# Side-chain replacements in a minibinder against a MoaF-like protein

The target is a MoaF-like domain-containing protein from Actinomycetes.

Target sequence: MTYPMVGKSYKFELGPLKVRFTFDSQSQGSFVVEEGGGLAPDGHAETVTLDLKEIREGVYLNSWTEASGATVTHVEDFTKATVYSNVTVDGTLYNFVGTIKEA

Starting binder sequence: SEFQAALRELRRAMARFLSQQQVIEGLEEMAQVRRAARAKGKEERIARILRRHLRALEESAGAEQFIRRFQRMKRELRRALQ

Structure prediction before any mutation:
Amino acid sequence: MTYPMVGKSYKFELGPLKVRFTFDSQSQGSFVVEEGGGLAPDGHAETVTLDLKEIREGVYLNSWTEASGATVTHVEDFTKATVYSNVTVDGTLYNFVGTIKEA
Amino acid sequence: SEFQAALRELRRAMARFLSQQQVIEGLEEMAQVRRAARAKGKEERIARILRRHLRALEESAGAEQFIRRFQRMKRELRRALQ
């Protein structure tokens, strides 16, 4: 059975970082940075290969690497509209607790 | 944009002197400043203010001096947006 977020778009708000993210499939996501917040350029768009795993019903471990070398690991809790995000940029780790909203 | 480039430099400077949590808080404050500036057509003005303070911030001797200089910059940004 396909995961329920597949084919849908979401806005992730991670402190100063705001991203529109589409789950193209269980293994591919496409995103646009709406506000980079000093962490990424505004308007940056990329398609990434996902490692997406259900932890429990409605809660997913989702990770990817970006062309820049940045890494992202999320725990996406759709039952609470909450994302726990671990982002490495320029060798520095940033942890966020942010929100998920279907776009 | 010019503000985005300056903000990336500010992030790197903060990372040298401040904890991860302090960096995130500072970036969130700058996001609020940017939103207020965009609403008033002043994004270029706040970018110039940020640029003027960057060298002093980067040359800070430690976290305490960095924080004092960062607070000075924030006061100037707030005045520009009044």

Every structure described here, and every verdict on whether a replacement strengthens, weakens or preserves binding, is computed rather than measured.

1. The starting design is the first baseline, and the first mutant changes its second helix with Q20M and R35Y. Binder Q20 packs against target L93 and Y94 and hydrogen-bonds to the L93 and N95 backbone and the N95 side chain. Binder R35 forms a salt bridge with target E35, near the like-charged target K18. The pair probably leaves the binder holding the target far less tightly, as the prediction yields no reliable bound structure. Neither replacement can be blamed separately, and neither is kept.

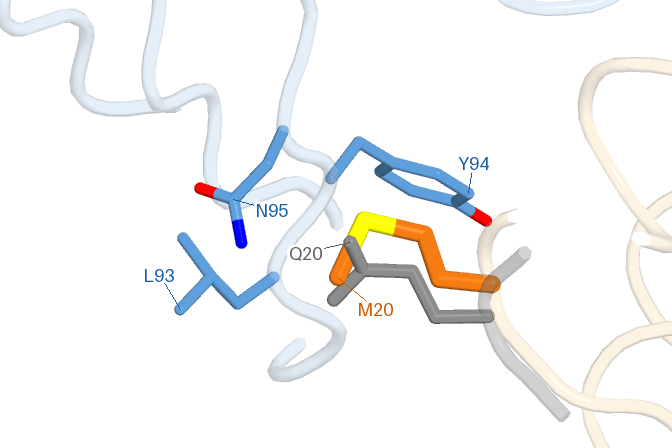
Q20M beside target L93, Y94 and N95, with the old side chain in gray, the new one in orange and target residues in blue. Only one of the repeated predictions is pictured each time, with dashes for its possible hydrogen bonds; the discussion ignores those that don't recur across predictions.

2. L27F replaces a second-helix leucine that rests against target loop residues P16 and L39. It makes predicted binding much weaker, and no dependable complex emerges. Both side chains are hydrophobic, so the likely difficulty is shape: a rigid aromatic ring may not fit where leucine does.

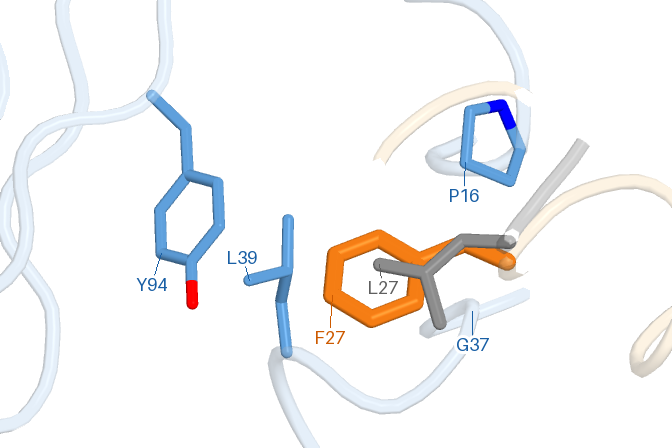
L27F with target P16, G37, L39 and Y94.

3. L7V and V23L alter both helices. Binder L7, in the first, lies against target G37 and G38, while binder V23 touches target Y94. The modelled interface is likely worse than the baseline's. V7 reaches only G38, L23 still meets Y94, and binder Q20 stops packing against target L93. Valine may be too short to cover the glycine loop, though the larger residue at 23 could also contribute.

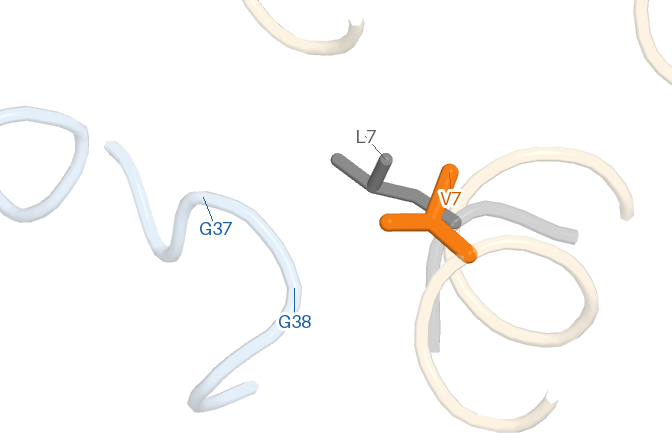
L7V beside target G37 and G38.

4. V23T changes the valine that touches target Y94, and R34E changes a second-helix arginine that pairs with target D42. With both in place, the binder is predicted to underperform the baseline. T23 only grazes Y94, and E34 brings a negative charge close to D42. Poorer hydrophobic contact and charge repulsion are both plausible costs.

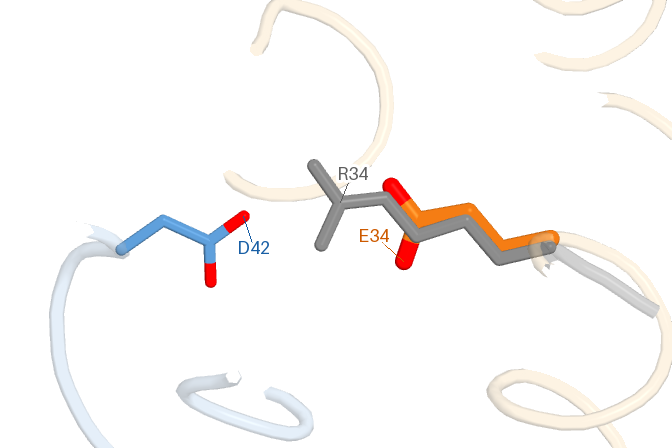
R34E next to target D42.

5. R8S and I24Y replace a first-helix arginine lying against target G38 and a second-helix isoleucine resting on target strand residues Y94 and F96. The binder probably grips less tightly, according to the prediction. S8 scarcely reaches G38, and Y24 retains only F96. Binder Q20 also loses its packing with target L93 and Y94 and its bond to the N95 backbone. Tyrosine may disturb the fit along the strand, but its effect is not isolated.

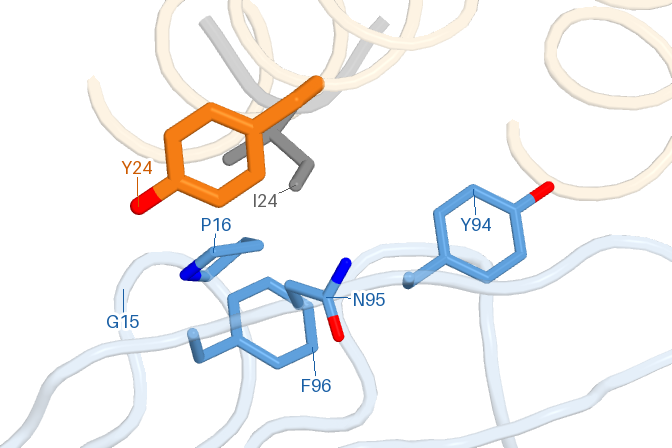
I24Y among target G15, P16, Y94, N95 and F96.

6. L7Y and V23L revisit the leucine on target G37 and G38 and the valine on target Y94. Together they make computed binding weaker. Y7 touches only G38, and L23 keeps Y94. Contacts shift elsewhere: binder R11 gains a hydrogen bond to target Y94 but loses its salt bridge to target D90, while binder R38 pairs with target D42. Mutant 3 also contains V23L, so that replacement could underlie both setbacks.

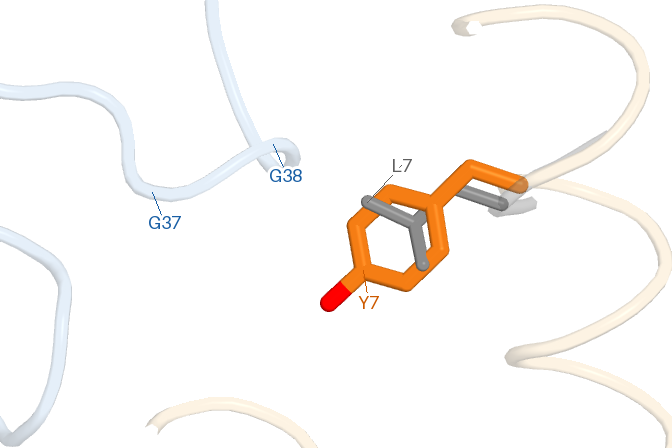
L7Y near target G37 and G38, with the old binder superimposed on the new pose.

7. A15V enlarges a first-helix alanine that only brushes target Y94. The predicted interface is likely about as good as the baseline's. V15 now packs against target T92, but binder V23 loses contact with Y94. The gain and loss may cancel, and the replacement is not carried forward.

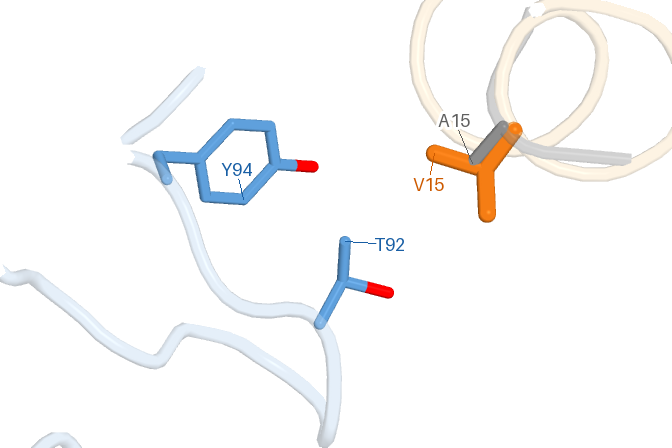
A15V with target T92 and Y94.

8. Q4L replaces a first-helix glutamine touching target D42, and Q20T replaces the glutamine bonded to the target strand at L93 and N95. With these in place, the binder is expected to fall short of the baseline. L4 still touches D42, whereas T20 keeps only the packing against target Y94. A nonpolar residue beside an aspartate may be unfavorable, and threonine may offer little in exchange for glutamine's contacts.

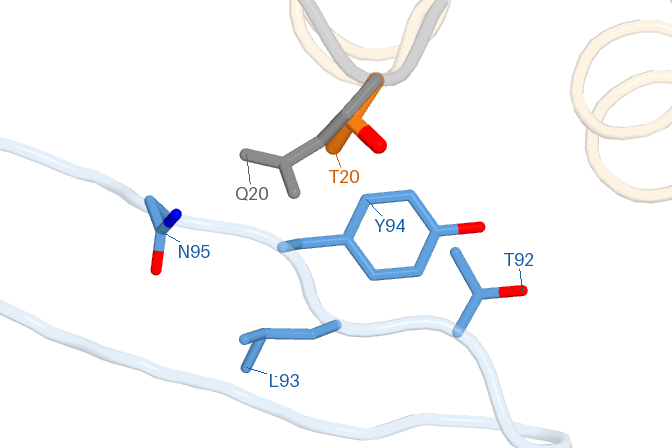
Q20T along target T92, L93, Y94 and N95.

9. Q4R and Q20V change the same glutamines, one beside target D42 and the other along target L93 to N95. Modelling suggests that they leave the binder less tightly bound. R4 packs against target P41 and hydrogen-bonds to the D42 backbone, V20 touches only Y94, and binder R8 leaves target G38. Valine and threonine both branch close to the backbone, a shape that may suit position 20 poorly, although neither is tested alone.

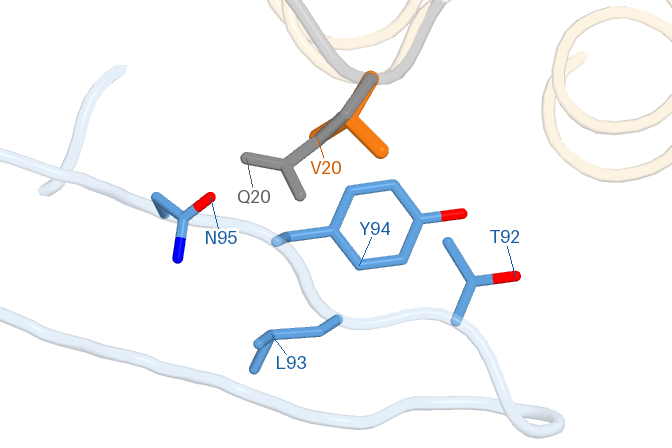
Q20V along target T92, L93, Y94 and N95.

10. This mutant combines R11L with L27T. Binder R11, in the first helix, hydrogen-bonds to the target G38 backbone, packs against target L39 and Y94, and pairs with target D90. Binder L27 contacts target P16 and L39. The replacements make predicted binding far weaker, with no credible placement of the binder. Removing the arginine's polar links together with the leucine's hydrophobic surface may leave too little to hold the target loops.

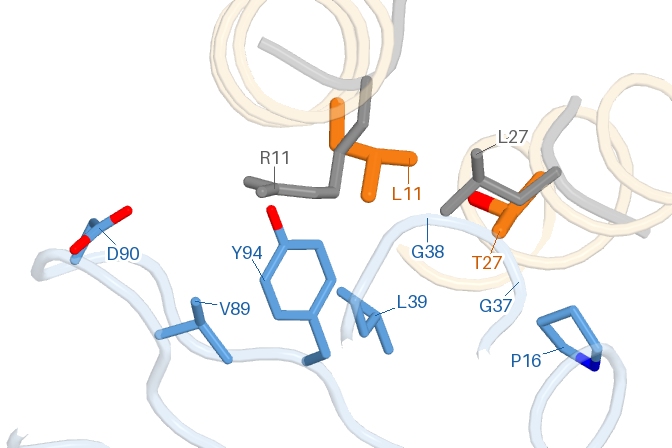
R11L and L27T among target P16, G38, L39, D90 and Y94.

11. Q4F, at the glutamine touching target D42, now accompanies R11L, at the arginine linking target G38, L39, D90 and Y94. The computed interface is likely poorer than the baseline's. F4 covers target G38, A40 and P41. L11 keeps L39 and Y94 but makes no polar links, and binder R8 picks up D90. Arginine seems useful at 11 for both its long carbon chain and its charged tip, although Q4F may share responsibility.

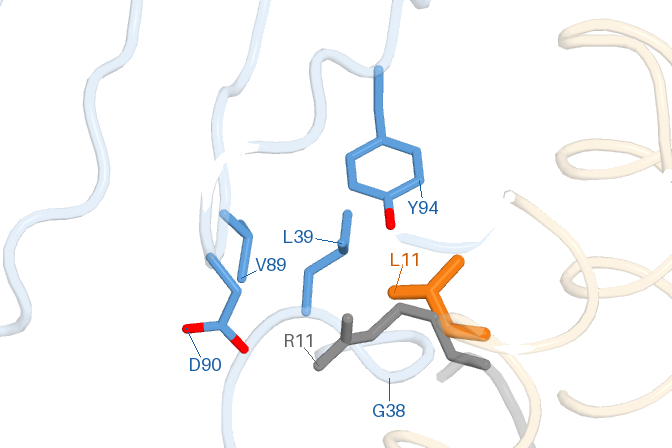
R11L with target G38, L39, V89, D90 and Y94.

12. I24M and R34Y replace the isoleucine on target Y94 and F96 and the arginine paired with target D42. With both present, the binder appears to roughly match the baseline in predicted binding, and neither is kept. M24 retains both aromatic partners, while Y34 packs against target E35. Binder Q20 loses several strand contacts, but binder Q4 bonds to the target G37 backbone and binder R8 reaches target A40 and P41, which may compensate.

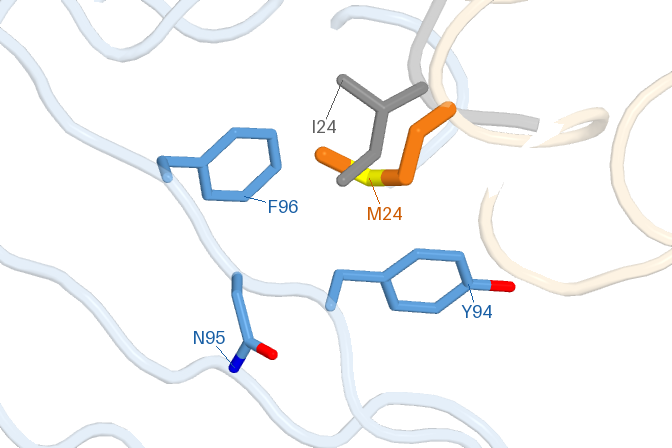
I24M beside target Y94, N95 and F96.

13. A31F puts a large ring in place of a second-helix alanine that touches target P16. It probably leaves the binder far less tightly bound, and modelling finds no convincing complex. An alanine that already reaches the target has little space beyond its methyl group, so crowding is the likely cause.

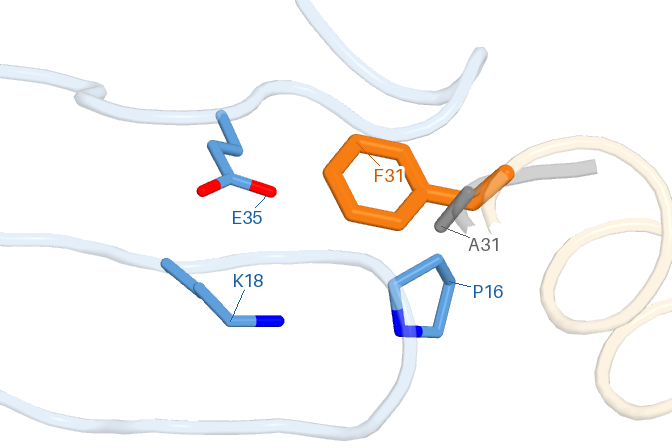
A31F with target P16, K18 and E35.

14. Q4W alone replaces the glutamine touching target D42. It makes essentially no difference to predicted binding and is not retained. W4 spreads over target G38, L39, A40 and P41, binder R38 pairs with D42, and binder R8 loses target G38. Covering more of this loop apparently brings no net benefit.

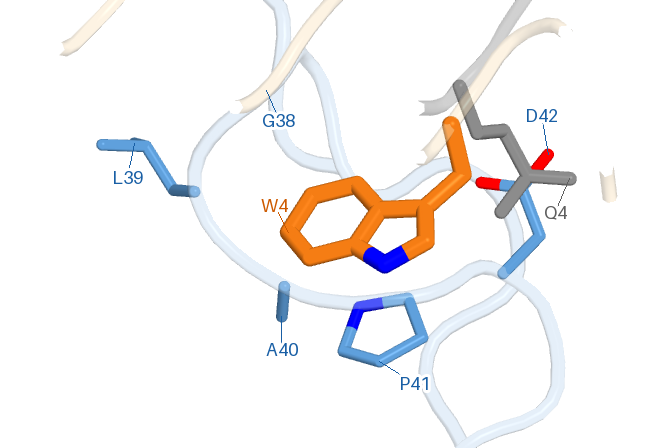
Q4W against the target loop from G38 to D42.

15. V23Y and I24M change neighboring binder residues that both touch target Y94, with I24 also on target F96. The predicted interface is likely far worse than the baseline's, and no trustworthy bound arrangement is found. Because I24M is tolerated in mutant 12, suspicion falls on the bulky tyrosine at 23, though the combination itself could be at fault.

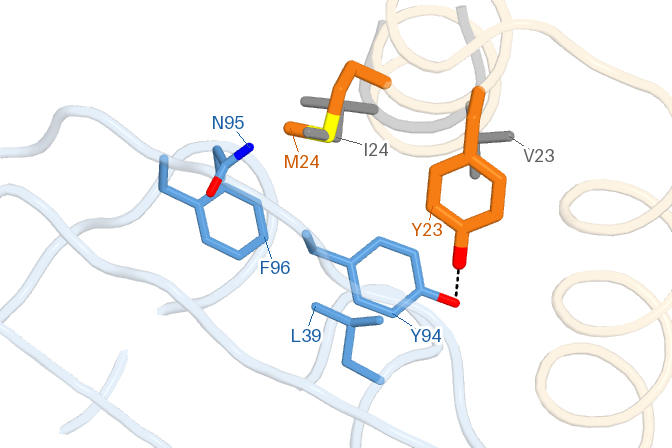
V23Y and I24M near target L39, Y94, N95 and F96.

16. Q4D puts a short acidic side chain in place of the glutamine touching target D42. With it, the binder is predicted to outbind the baseline by a wide margin, and this mutant becomes the new baseline. D4 packs against target P41 and hydrogen-bonds to the D42 backbone, despite the nearby like charge. Binder R8 and R38 gain salt bridges to target D90 and D42, respectively, while some packing is lost elsewhere. Aspartate may accept a backbone hydrogen bond in a geometry that also suits those arginines. Each of these contacts has appeared in a mutant that brought no gain, however, so none explains the result alone.

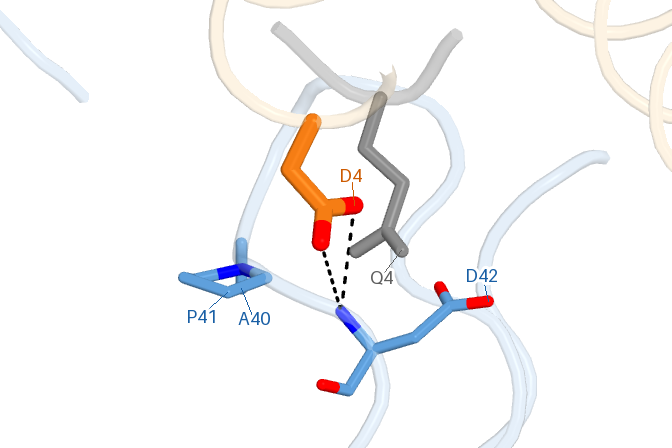
Q4D beside target A40, P41 and D42.

17. A15S and Q20P are added to the baseline carrying D4. Binder A15 lightly brushes target T92 and Y94, while binder Q20 packs against target Y94 and N95 and hydrogen-bonds to L93 and N95. The pair probably tightens binding, by prediction, and both replacements join the baseline. S15 remains marginal, P20 packs against T92 and Y94, binder I24 regains Y94, and binder R8 gives up target D90. Proline is often accommodated near the start of a helix, and its rigidity and packing may outweigh the lost hydrogen bonds. A contribution from serine cannot be excluded.

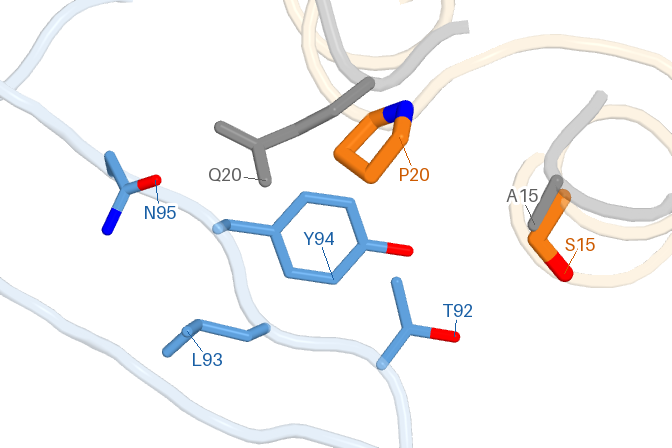
Q20P and A15S with target T92, L93, Y94 and N95.

18. L7S and R12N replace two first-helix residues, the leucine on target G38 and an arginine paired with target D90. They make expected binding weaker and are not kept. S7 and N12 hardly reach those partners, although binder R8 takes up D90 and binder L27 regains target L39. Both new side chains are probably too short, but their effects cannot be separated.

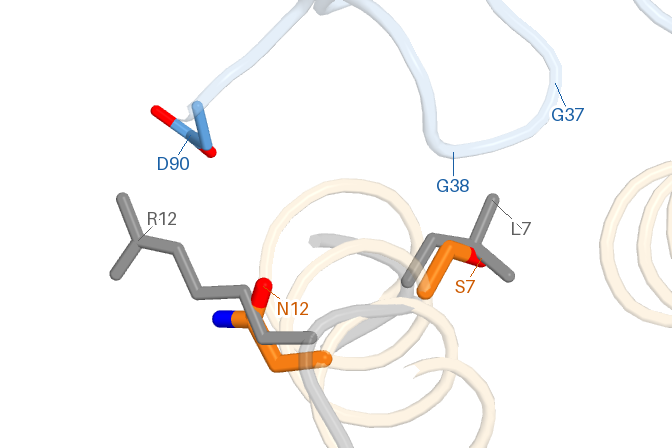
L7S and R12N with target G37, G38 and D90.

19. D4L removes the aspartate that touches target P41 and bonds to the target D42 backbone. The modelled interface is likely much worse than the baseline's. L4 merely packs against D42, and binder R38 loses its salt bridge to that residue. Binder L7, R8 and L27 gain packing along target G37 to L39, which suggests that extra surface contact cannot replace the polar arrangement around D4.

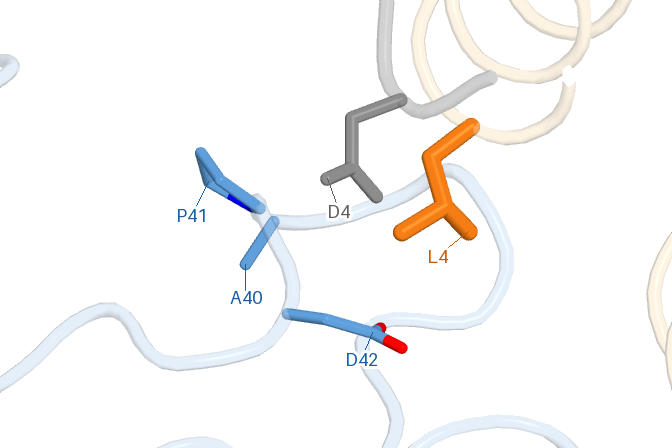
D4L beside target A40, P41 and D42.

The best design overall is mutant 17, which carries Q4D, A15S and Q20P. It has a confidently modelled interface and is predicted to bind far better than the starting design.

Final binder sequence: SEFDAALRELRRAMSRFLSPQQVIEGLEEMAQVRRAARAKGKEERIARILRRHLRALEESAGAEQFIRRFQRMKRELRRALQ

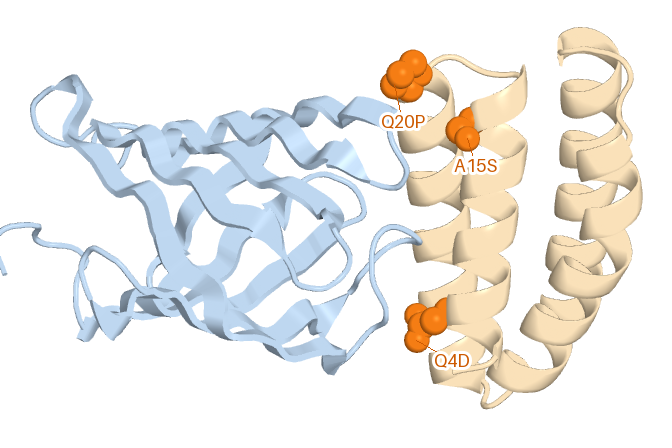
The final complex, with the target in pale blue, the binder in pale orange and the side chains changed by Q4D, A15S and Q20P as orange spheres.

The predictions favor a binder whose first helix makes polar links to the target's loops. The clearest preference is aspartate at position 4, against target P41 and the D42 backbone, where leucine is much poorer and tryptophan only equals glutamine. Paired replacements also support keeping binder L7 against target G38, R11 between target G38, L39, D90 and Y94, and R12 beside target D90.

On the second helix, they favor nonpolar side chains of modest size: proline at 20 against target T92 and Y94 (tested only with serine at 15), valine at 23 on Y94, isoleucine or perhaps methionine at 24 on Y94 and F96, and leucine at 27 on target P16. Binder R34 and R38 complement target D42, and binder R35 pairs with target E35. The predictions argue against phenylalanine at 27 or 31 and, less directly, against tyrosine at 23 or 24, threonine or valine at 20, and a negative charge at 34.